# A minibinder against a RelE/ParE family toxin

The starting design was an 86-residue minibinder that sat with its third helix across the strands of its target, a type II toxin-antitoxin system RelE/ParE family toxin from Bacteroidota. Its second helix met a target loop at one side, and the binder loop after helix 3 extended the interface.

Target sequence: MNYIVELFPKARLELLEARLWYEEQQQGLGKRFKEEVFRKIDLIQNNPLHYPLKKGLREAQTEVFPYLIVYKVVKSRNMIVIVSIFHTSRHPKKKH

Starting binder sequence: DEEERRFRELYDYMYSLAKSLSDDDLDSLYDALVAAGFKTLAILFAIAFDDVRDGERIDDAAAFILDDPNDRETFERFVEKWEASR

This is the structural model for those sequences.
Amino acid sequence: MNYIVELFPKARLELLEARLWYEEQQQGLGKRFKEEVFRKIDLIQNNPLHYPLKKGLREAQTEVFPYLIVYKVVKSRNMIVIVSIFHTSRHPKKKH
Amino acid sequence: DEEERRFRELYDYMYSLAKSLSDDDLDSLYDALVAAGFKTLAILFAIAFDDVRDGERIDDAAAFILDDPNDRETFERFVEKWEASR
Repeated sequence: MNYIVELFPKARLELLEARLWYEEQQQGLGKRFKEEVFRKIDLIQNNPLHYPLKKGLREAQTEVFPYLIVYKVVKSRNMIVIVSIFHTSRHPKKKH
Repeated sequence: DEEERRFRELYDYMYSLAKSLSDDDLDSLYDALVAAGFKTLAILFAIAFDDVRDGERIDDAAAFILDDPNDRETFERFVEKWEASR
């Protein structure tokens, strides 16, 4: 199933802020971060129900960078909505 | 916390509305919202509609931030106009 991906405003802002922060730490690191996030989004697109469902939202973790991609599958619109992209150490896990 | 409350209130309103609407109503309202420039509200409504149909509910509002504190009022007024026009 080939879903359309949309990033909600919070996720767009979080991606930008994290990418800029990593680039400030080391040239090219922000690019690597962005590439890994979109690689995970591609995996989500290919198998959107694979990752754990927790209280109505799904969570997929990036490999090298410790980030959690939180998303919702919207079957009626053939859409995957990325609602948040945040560093796992900054937040406790979402409650179920 | 205030942003979580705004999301919860809007989502709950959308959820309640979706119980009374058909799939054709979803298509019509979604398209109208997008055409009016309210794409985020359109997508959030579609989420709530699907949740009603699937027997699901978003319990964790911390993952959402609505950028506009007037989103609830904007959506309600839009729905009123949409209802009157159909």

All structures and binding effects described here came from computational prediction, not from laboratory measurement.

In the middle, binder residues T40, I43, I47 and F64 covered a largely hydrophobic patch that included the target's F8, L57, V74, M79, V81 and V83. Around it, binder D27, K39 and D51 formed salt bridges with target R77, E6 and K72, respectively. Binder Y30 lay against target R77, and binder D50 hydrogen-bonded to the same target loop at K75 and S76.

Each step made one or two swaps in the reference, meaning the best design up to that point. Swaps always refer to binder residues.

## Helices 2 and 3 and the target's K75–R77 loop

Step 1 combined D31P and L44F, and the computed outcome against the reference was flat for binding. Binder D31, in helix 2, had only grazed target R77, and proline made no lasting contact. In helix 3, position 44 stayed at the fringe of target F8 with either side chain, while binder I47 picked up a contact with that ring. Neither swapped position seemed to contribute much here, and the pair was not kept.

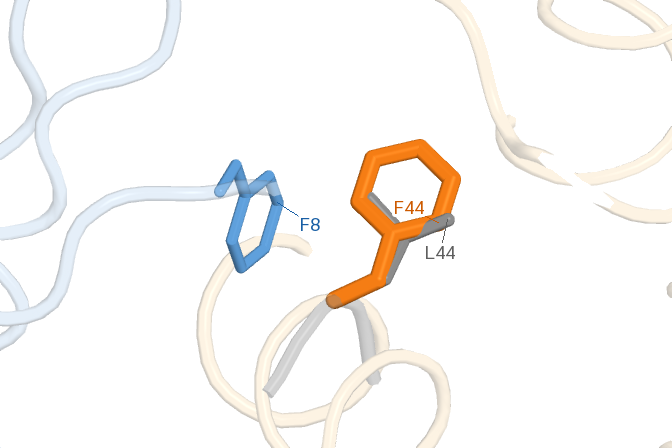
L44F beside target F8, with the old side chain in gray, the new one in orange and target residues in blue. These views use one predicted model apiece and draw its polar contacts as dashes; the text follows the consensus of the predictions, so the two can differ.

Step 2, Y30I, was worth a look because it sharply impaired predicted binding. Isoleucine still rested on target R77 from helix 2, as tyrosine had. The model even added a salt bridge from binder D31 to that arginine and a contact from binder D50 to target V74, so the contacts alone did not explain the loss. Possibly a flat aromatic ring covered the arginine better than a short, branched side chain could. Tyrosine stayed.

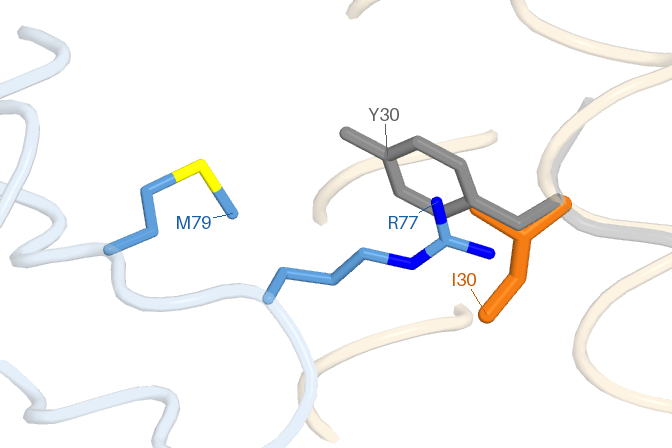
Y30I with target R77 and M79.

In step 3, the D50M variant lost heavily to the reference on predicted affinity. From helix 3, the aspartate had hydrogen-bonded to the backbone of target K75 and S76 and to the S76 side chain. Methionine gave up those bonds and lay against target K72, V73 and V74 instead. A carboxylate can accept hydrogen bonds from backbone amides and a hydroxyl at once, and nonpolar contact was apparently a poor substitute. The swap was dropped.

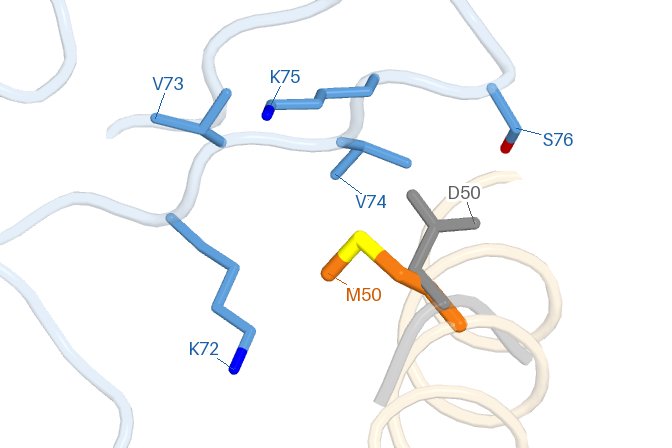
D50M with the target stretch from K72 to S76.

With L44M and D50Y in place for step 4, the binder was expected to bind far worse. The model could not place it on the target with confidence, so there were no new contacts to interpret. Binder L44 had only brushed target F8, which made the removal of D50 and its hydrogen bonds the likelier cause, although this step did not separate the two swaps. Neither was retained.

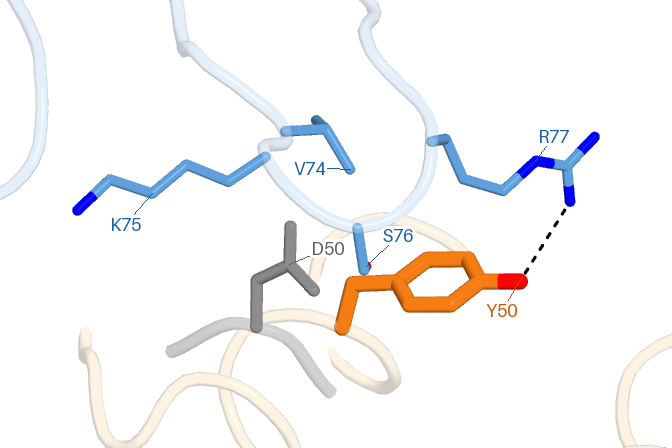
D50Y with target V74, K75, S76 and R77.

Step 5 paired Y30E with F64V, and the computed result was strongly negative for binding. Glutamate kept contact with target R77 and added a salt bridge to it. In the binder loop, F64 had spanned target F8, L57 and V83, whereas valine reached only V83. The new charge pair evidently did not make up for removing two aromatic rings, but the damage could not be divided between them. The reference stood.

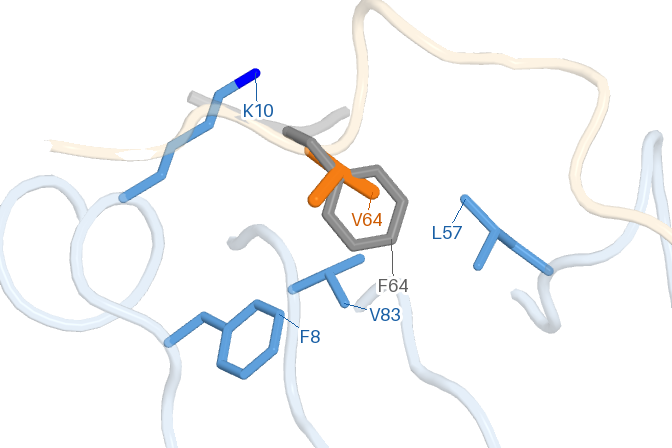
F64V with target F8, K10, L57 and V83.

D27Q, in step 6, was of interest because it left predicted binding about where it was. The salt bridge from helix 2 to target R77 became a hydrogen bond to the same residue. This suggested that a neutral polar partner served about as well as a charged one at this position. With no gain to show, the swap was left out.

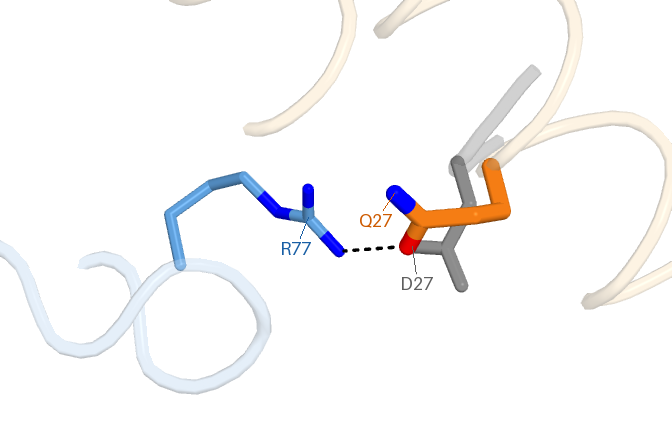
D27Q next to target R77.

## The binder loop and neighboring helix 3

Against the reference, the A62E variant of step 7 tied on modelled affinity. Alanine had hydrogen-bonded to target K10 through its backbone, while glutamate only skimmed target K10 and H91. An acid near a lysine can look attractive, but no salt bridge formed, and losing the backbone bond carried no clear net cost. Alanine remained.

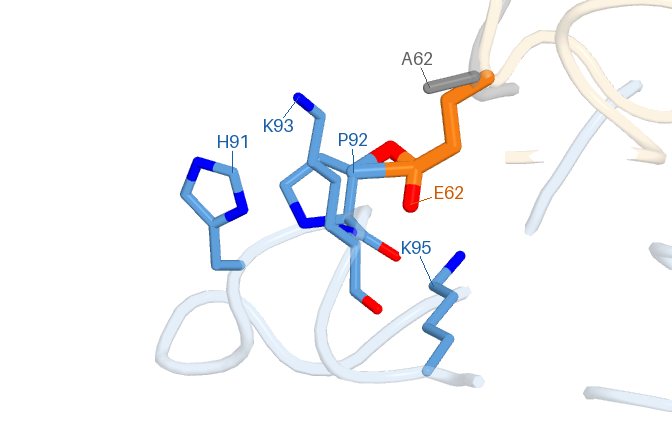
A62E with target H91, P92, K93 and K95.

With A62L and F64L installed in step 8, the binder plausibly bound about the same, going by the prediction. L62 lost the backbone bond to target K10 and came only lightly against K10 and P92. L64 kept target F8 and V83 but let go of L57. Leucine thus appeared to cover enough of the hydrophobic patch, at least in this pairing. Neither swap went forward.

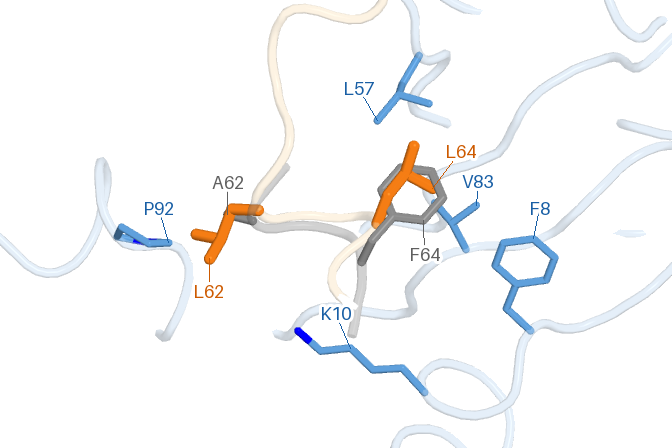
F64L and A62L with target F8, K10, L57, V83 and P92.

Step 9 tried D60I, which computed as neutral for binding. This loop aspartate had made only glancing contact with target K55, L57 and K95, and isoleucine found no steady partner. Despite the nearby lysines, the charge seemed to matter little, and the reference was unchanged.

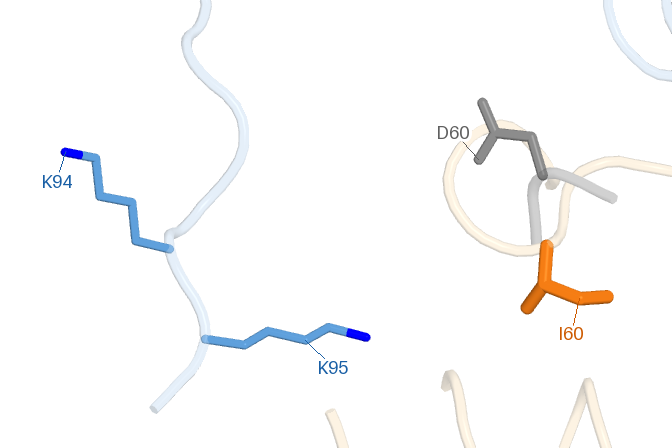
D60I with target K94 and K95.

Step 10, I47Y, deserved attention because it weakened predicted binding. Tyrosine touched target K72 and V74 from helix 3, just as isoleucine had, and binder D50 gained contact with V74. Elsewhere, however, binder T40 came off target F8, binder I58 came off target L57, and the backbone hydrogen bond between binder D59 and target K55 disappeared. Accommodating the tyrosine may have shifted the binder enough to loosen its loop. The swap was discarded.

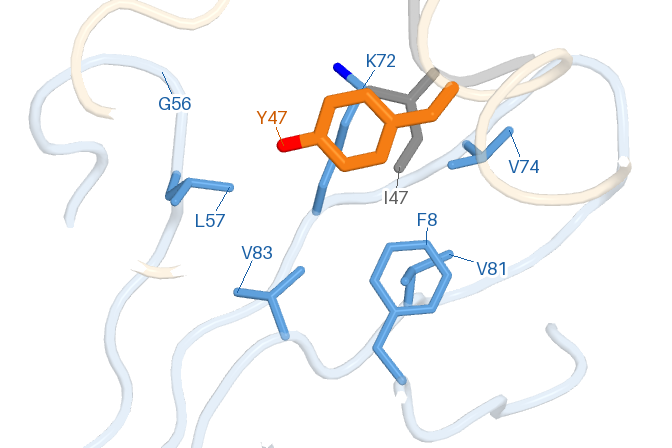
I47Y among target F8, L57, K72, V74, V81 and V83.

The I58M variant in step 11 drew level with the reference on predicted affinity. Isoleucine had rested against target L57, while the more flexible methionine made only slight contact with target K55 and L57. That piece of loop packing looked dispensable when weakened alone. The starting design was still the reference.

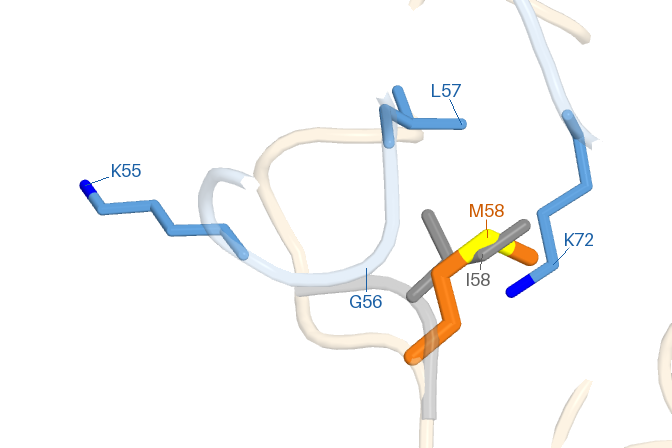
I58M with target K55, G56, L57 and K72.

## Helix 2 and the face of the target's strands

With D23Q in place for step 12, the binder was predicted to bind the target better. Neither aspartate nor glutamine made a stable target contact from this helix 2 position, so the contacts offered no explanation. Removing a charge from an acidic stretch might have steadied the helix, but that was only a guess. D23Q was carried forward in the new reference.

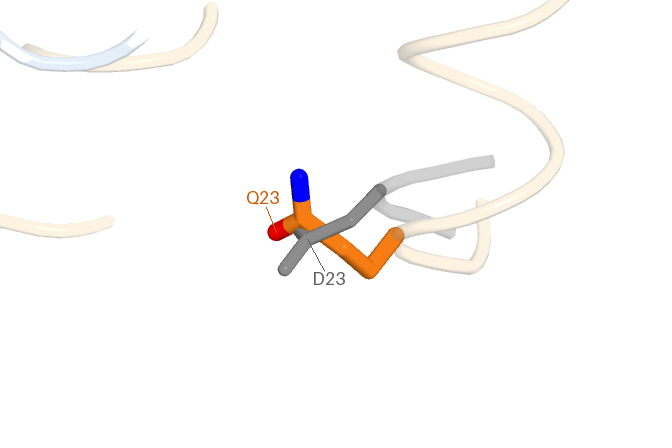
D23Q on the binder, with no target residue near enough to be drawn.

Step 13 added Y30F and I47F, and the computed outcome against that reference was positive for binding. F30 kept an aromatic ring on target R77 and also reached M79. F47 retained target K72 and V74 and extended to F8, V81 and V83, a nonpolar surface well suited to a phenyl ring.

The surroundings adjusted too. Binder Q23 hydrogen-bonded to the backbone of target S76, binder D31 formed a salt bridge with target R77, and binder I58 met target K72. Binder D60, F64 and I65 lost their packing against target K55, F8 and K10, respectively. Fuller coverage of the hydrophobic patch was a reasonable explanation for the gain, though neither swap was tried alone. Both joined Q23 in the reference.

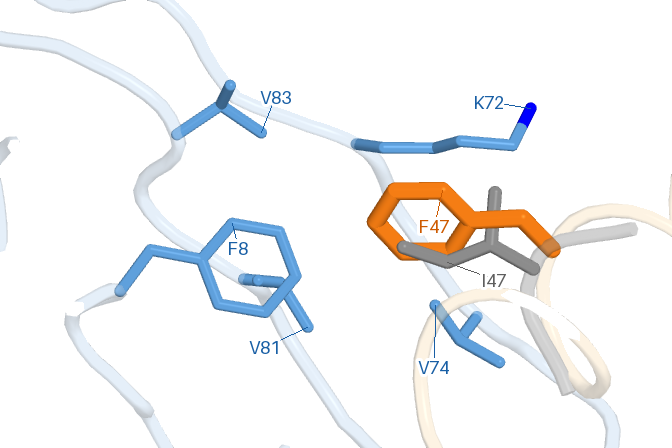
I47F with target F8, K72, V74, V81 and V83.

## Along helix 3 and into the loop

K39R with A63L, in step 14, merited a look because the pair did not appreciably move predicted binding. Arginine preserved the salt bridge from helix 3 to target E6 and packed against it as well. Leucine reached target F86 from a loop position that had lacked a steady partner.

Binder L44 also settled on target F8, and binder E56 bonded to the backbone of target G56. Meanwhile, binder D59 traded its backbone bond with target K55 for a salt bridge, and binder F64 left target K10 and S84. The gains and losses may have offset each other, and the swaps were not adopted.

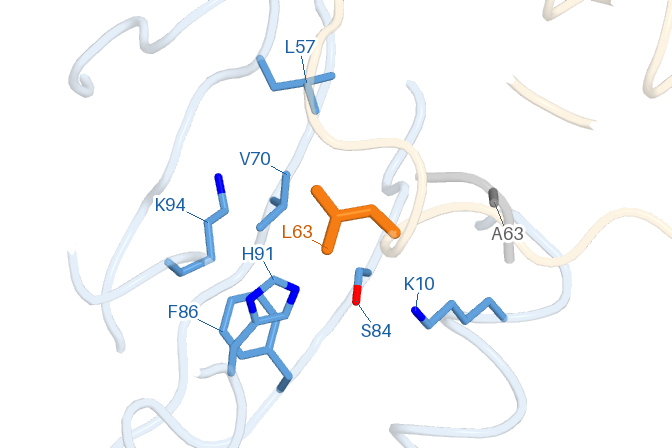
A63L, with the old binder laid onto the new pose, near target residues including K10, S84 and F86.

In step 15, the D50Y variant fell far behind the reference on predicted affinity. The aspartate had been touching target V74 and hydrogen-bonding to K75 and S76, and with tyrosine the model found no reliable binding arrangement. Unlike step 4, this isolated the swap. Together with the methionine result, it suggested that the target loop needed a compact hydrogen-bond acceptor here. D50 was retained.

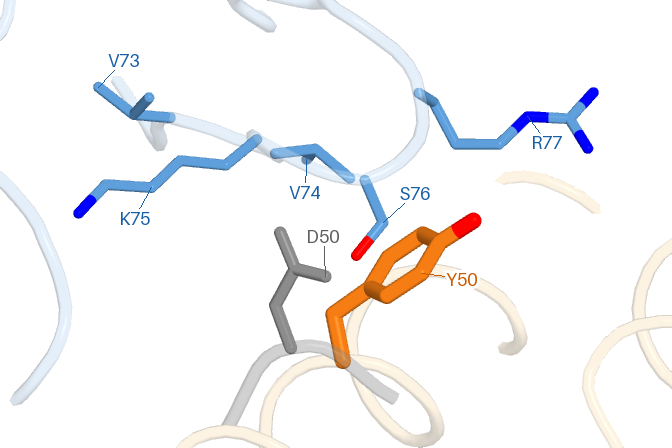
D50Y with the target stretch from V73 to R77.

With F47Y in place for step 16, the binder was modelled as binding much worse. Tyrosine held on to target F8 and K72 but lost V74, V81 and V83. Binder I58 separated from target L57 and K72, and binder D59 lost its backbone bond to target K55. New contacts from binder Q23, I43 and L44 to target S76, E6 and F8, respectively, did not compensate.

The only chemical difference was a hydroxyl, which probably fitted poorly against the valines. As in step 10, tyrosine at this position came with a loosened binder loop, and it was rejected.

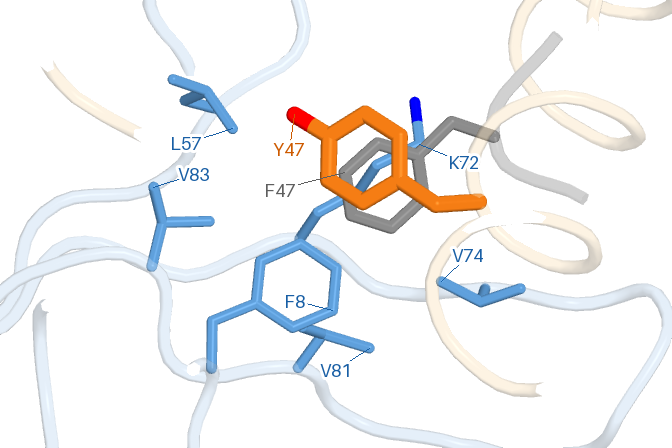
F47Y with target F8, L57, K72, V74, V81 and V83.

## The whole interface

The best design was the one from step 13, carrying D23Q, Y30F and I47F. It was predicted to bind far better than the starting design, and its interface was modelled with confidence.

Final binder sequence: DEEERRFRELYDYMYSLAKSLSQDDLDSLFDALVAAGFKTLAILFAFAFDDVRDGERIDDAAAFILDDPNDRETFERFVEKWEASR

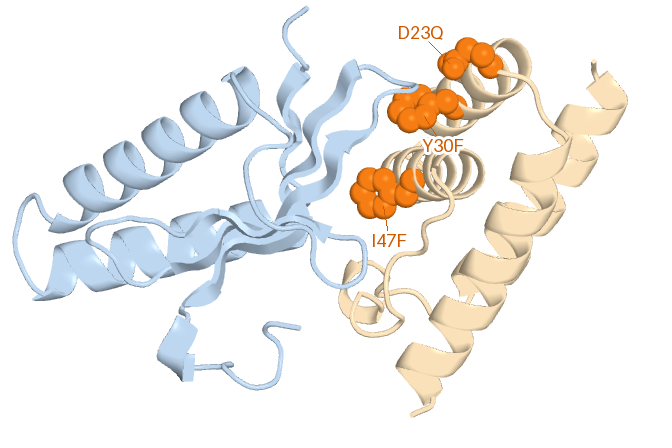
The final complex, with the target in pale blue, the binder in pale orange and side chains that differ from the start as orange spheres.

The predictions favored a hydrophobic center, with binder I43 and F47 covering target F8, V74, M79, V81 and V83, although position 43 was never varied. At the target's K75–R77 loop, they favored aspartate at binder position 50 for its hydrogen bonds and an aromatic ring at position 30 against R77. Glutamine was preferred to aspartate at binder position 23, for reasons that remained unclear.

Salt bridges to target E6, K72 and R77 surrounded that center, though a neutral polar side chain sufficed at binder position 27. The binder loop tolerated swaps at 58, 60, 62 and 63 without benefit, and paired swaps hinted that 64 needed a sizable hydrophobic residue such as phenylalanine or leucine. The choices to avoid, by these predictions, were a bulky replacement for D50, the loss of the ring at position 30, and tyrosine at position 47.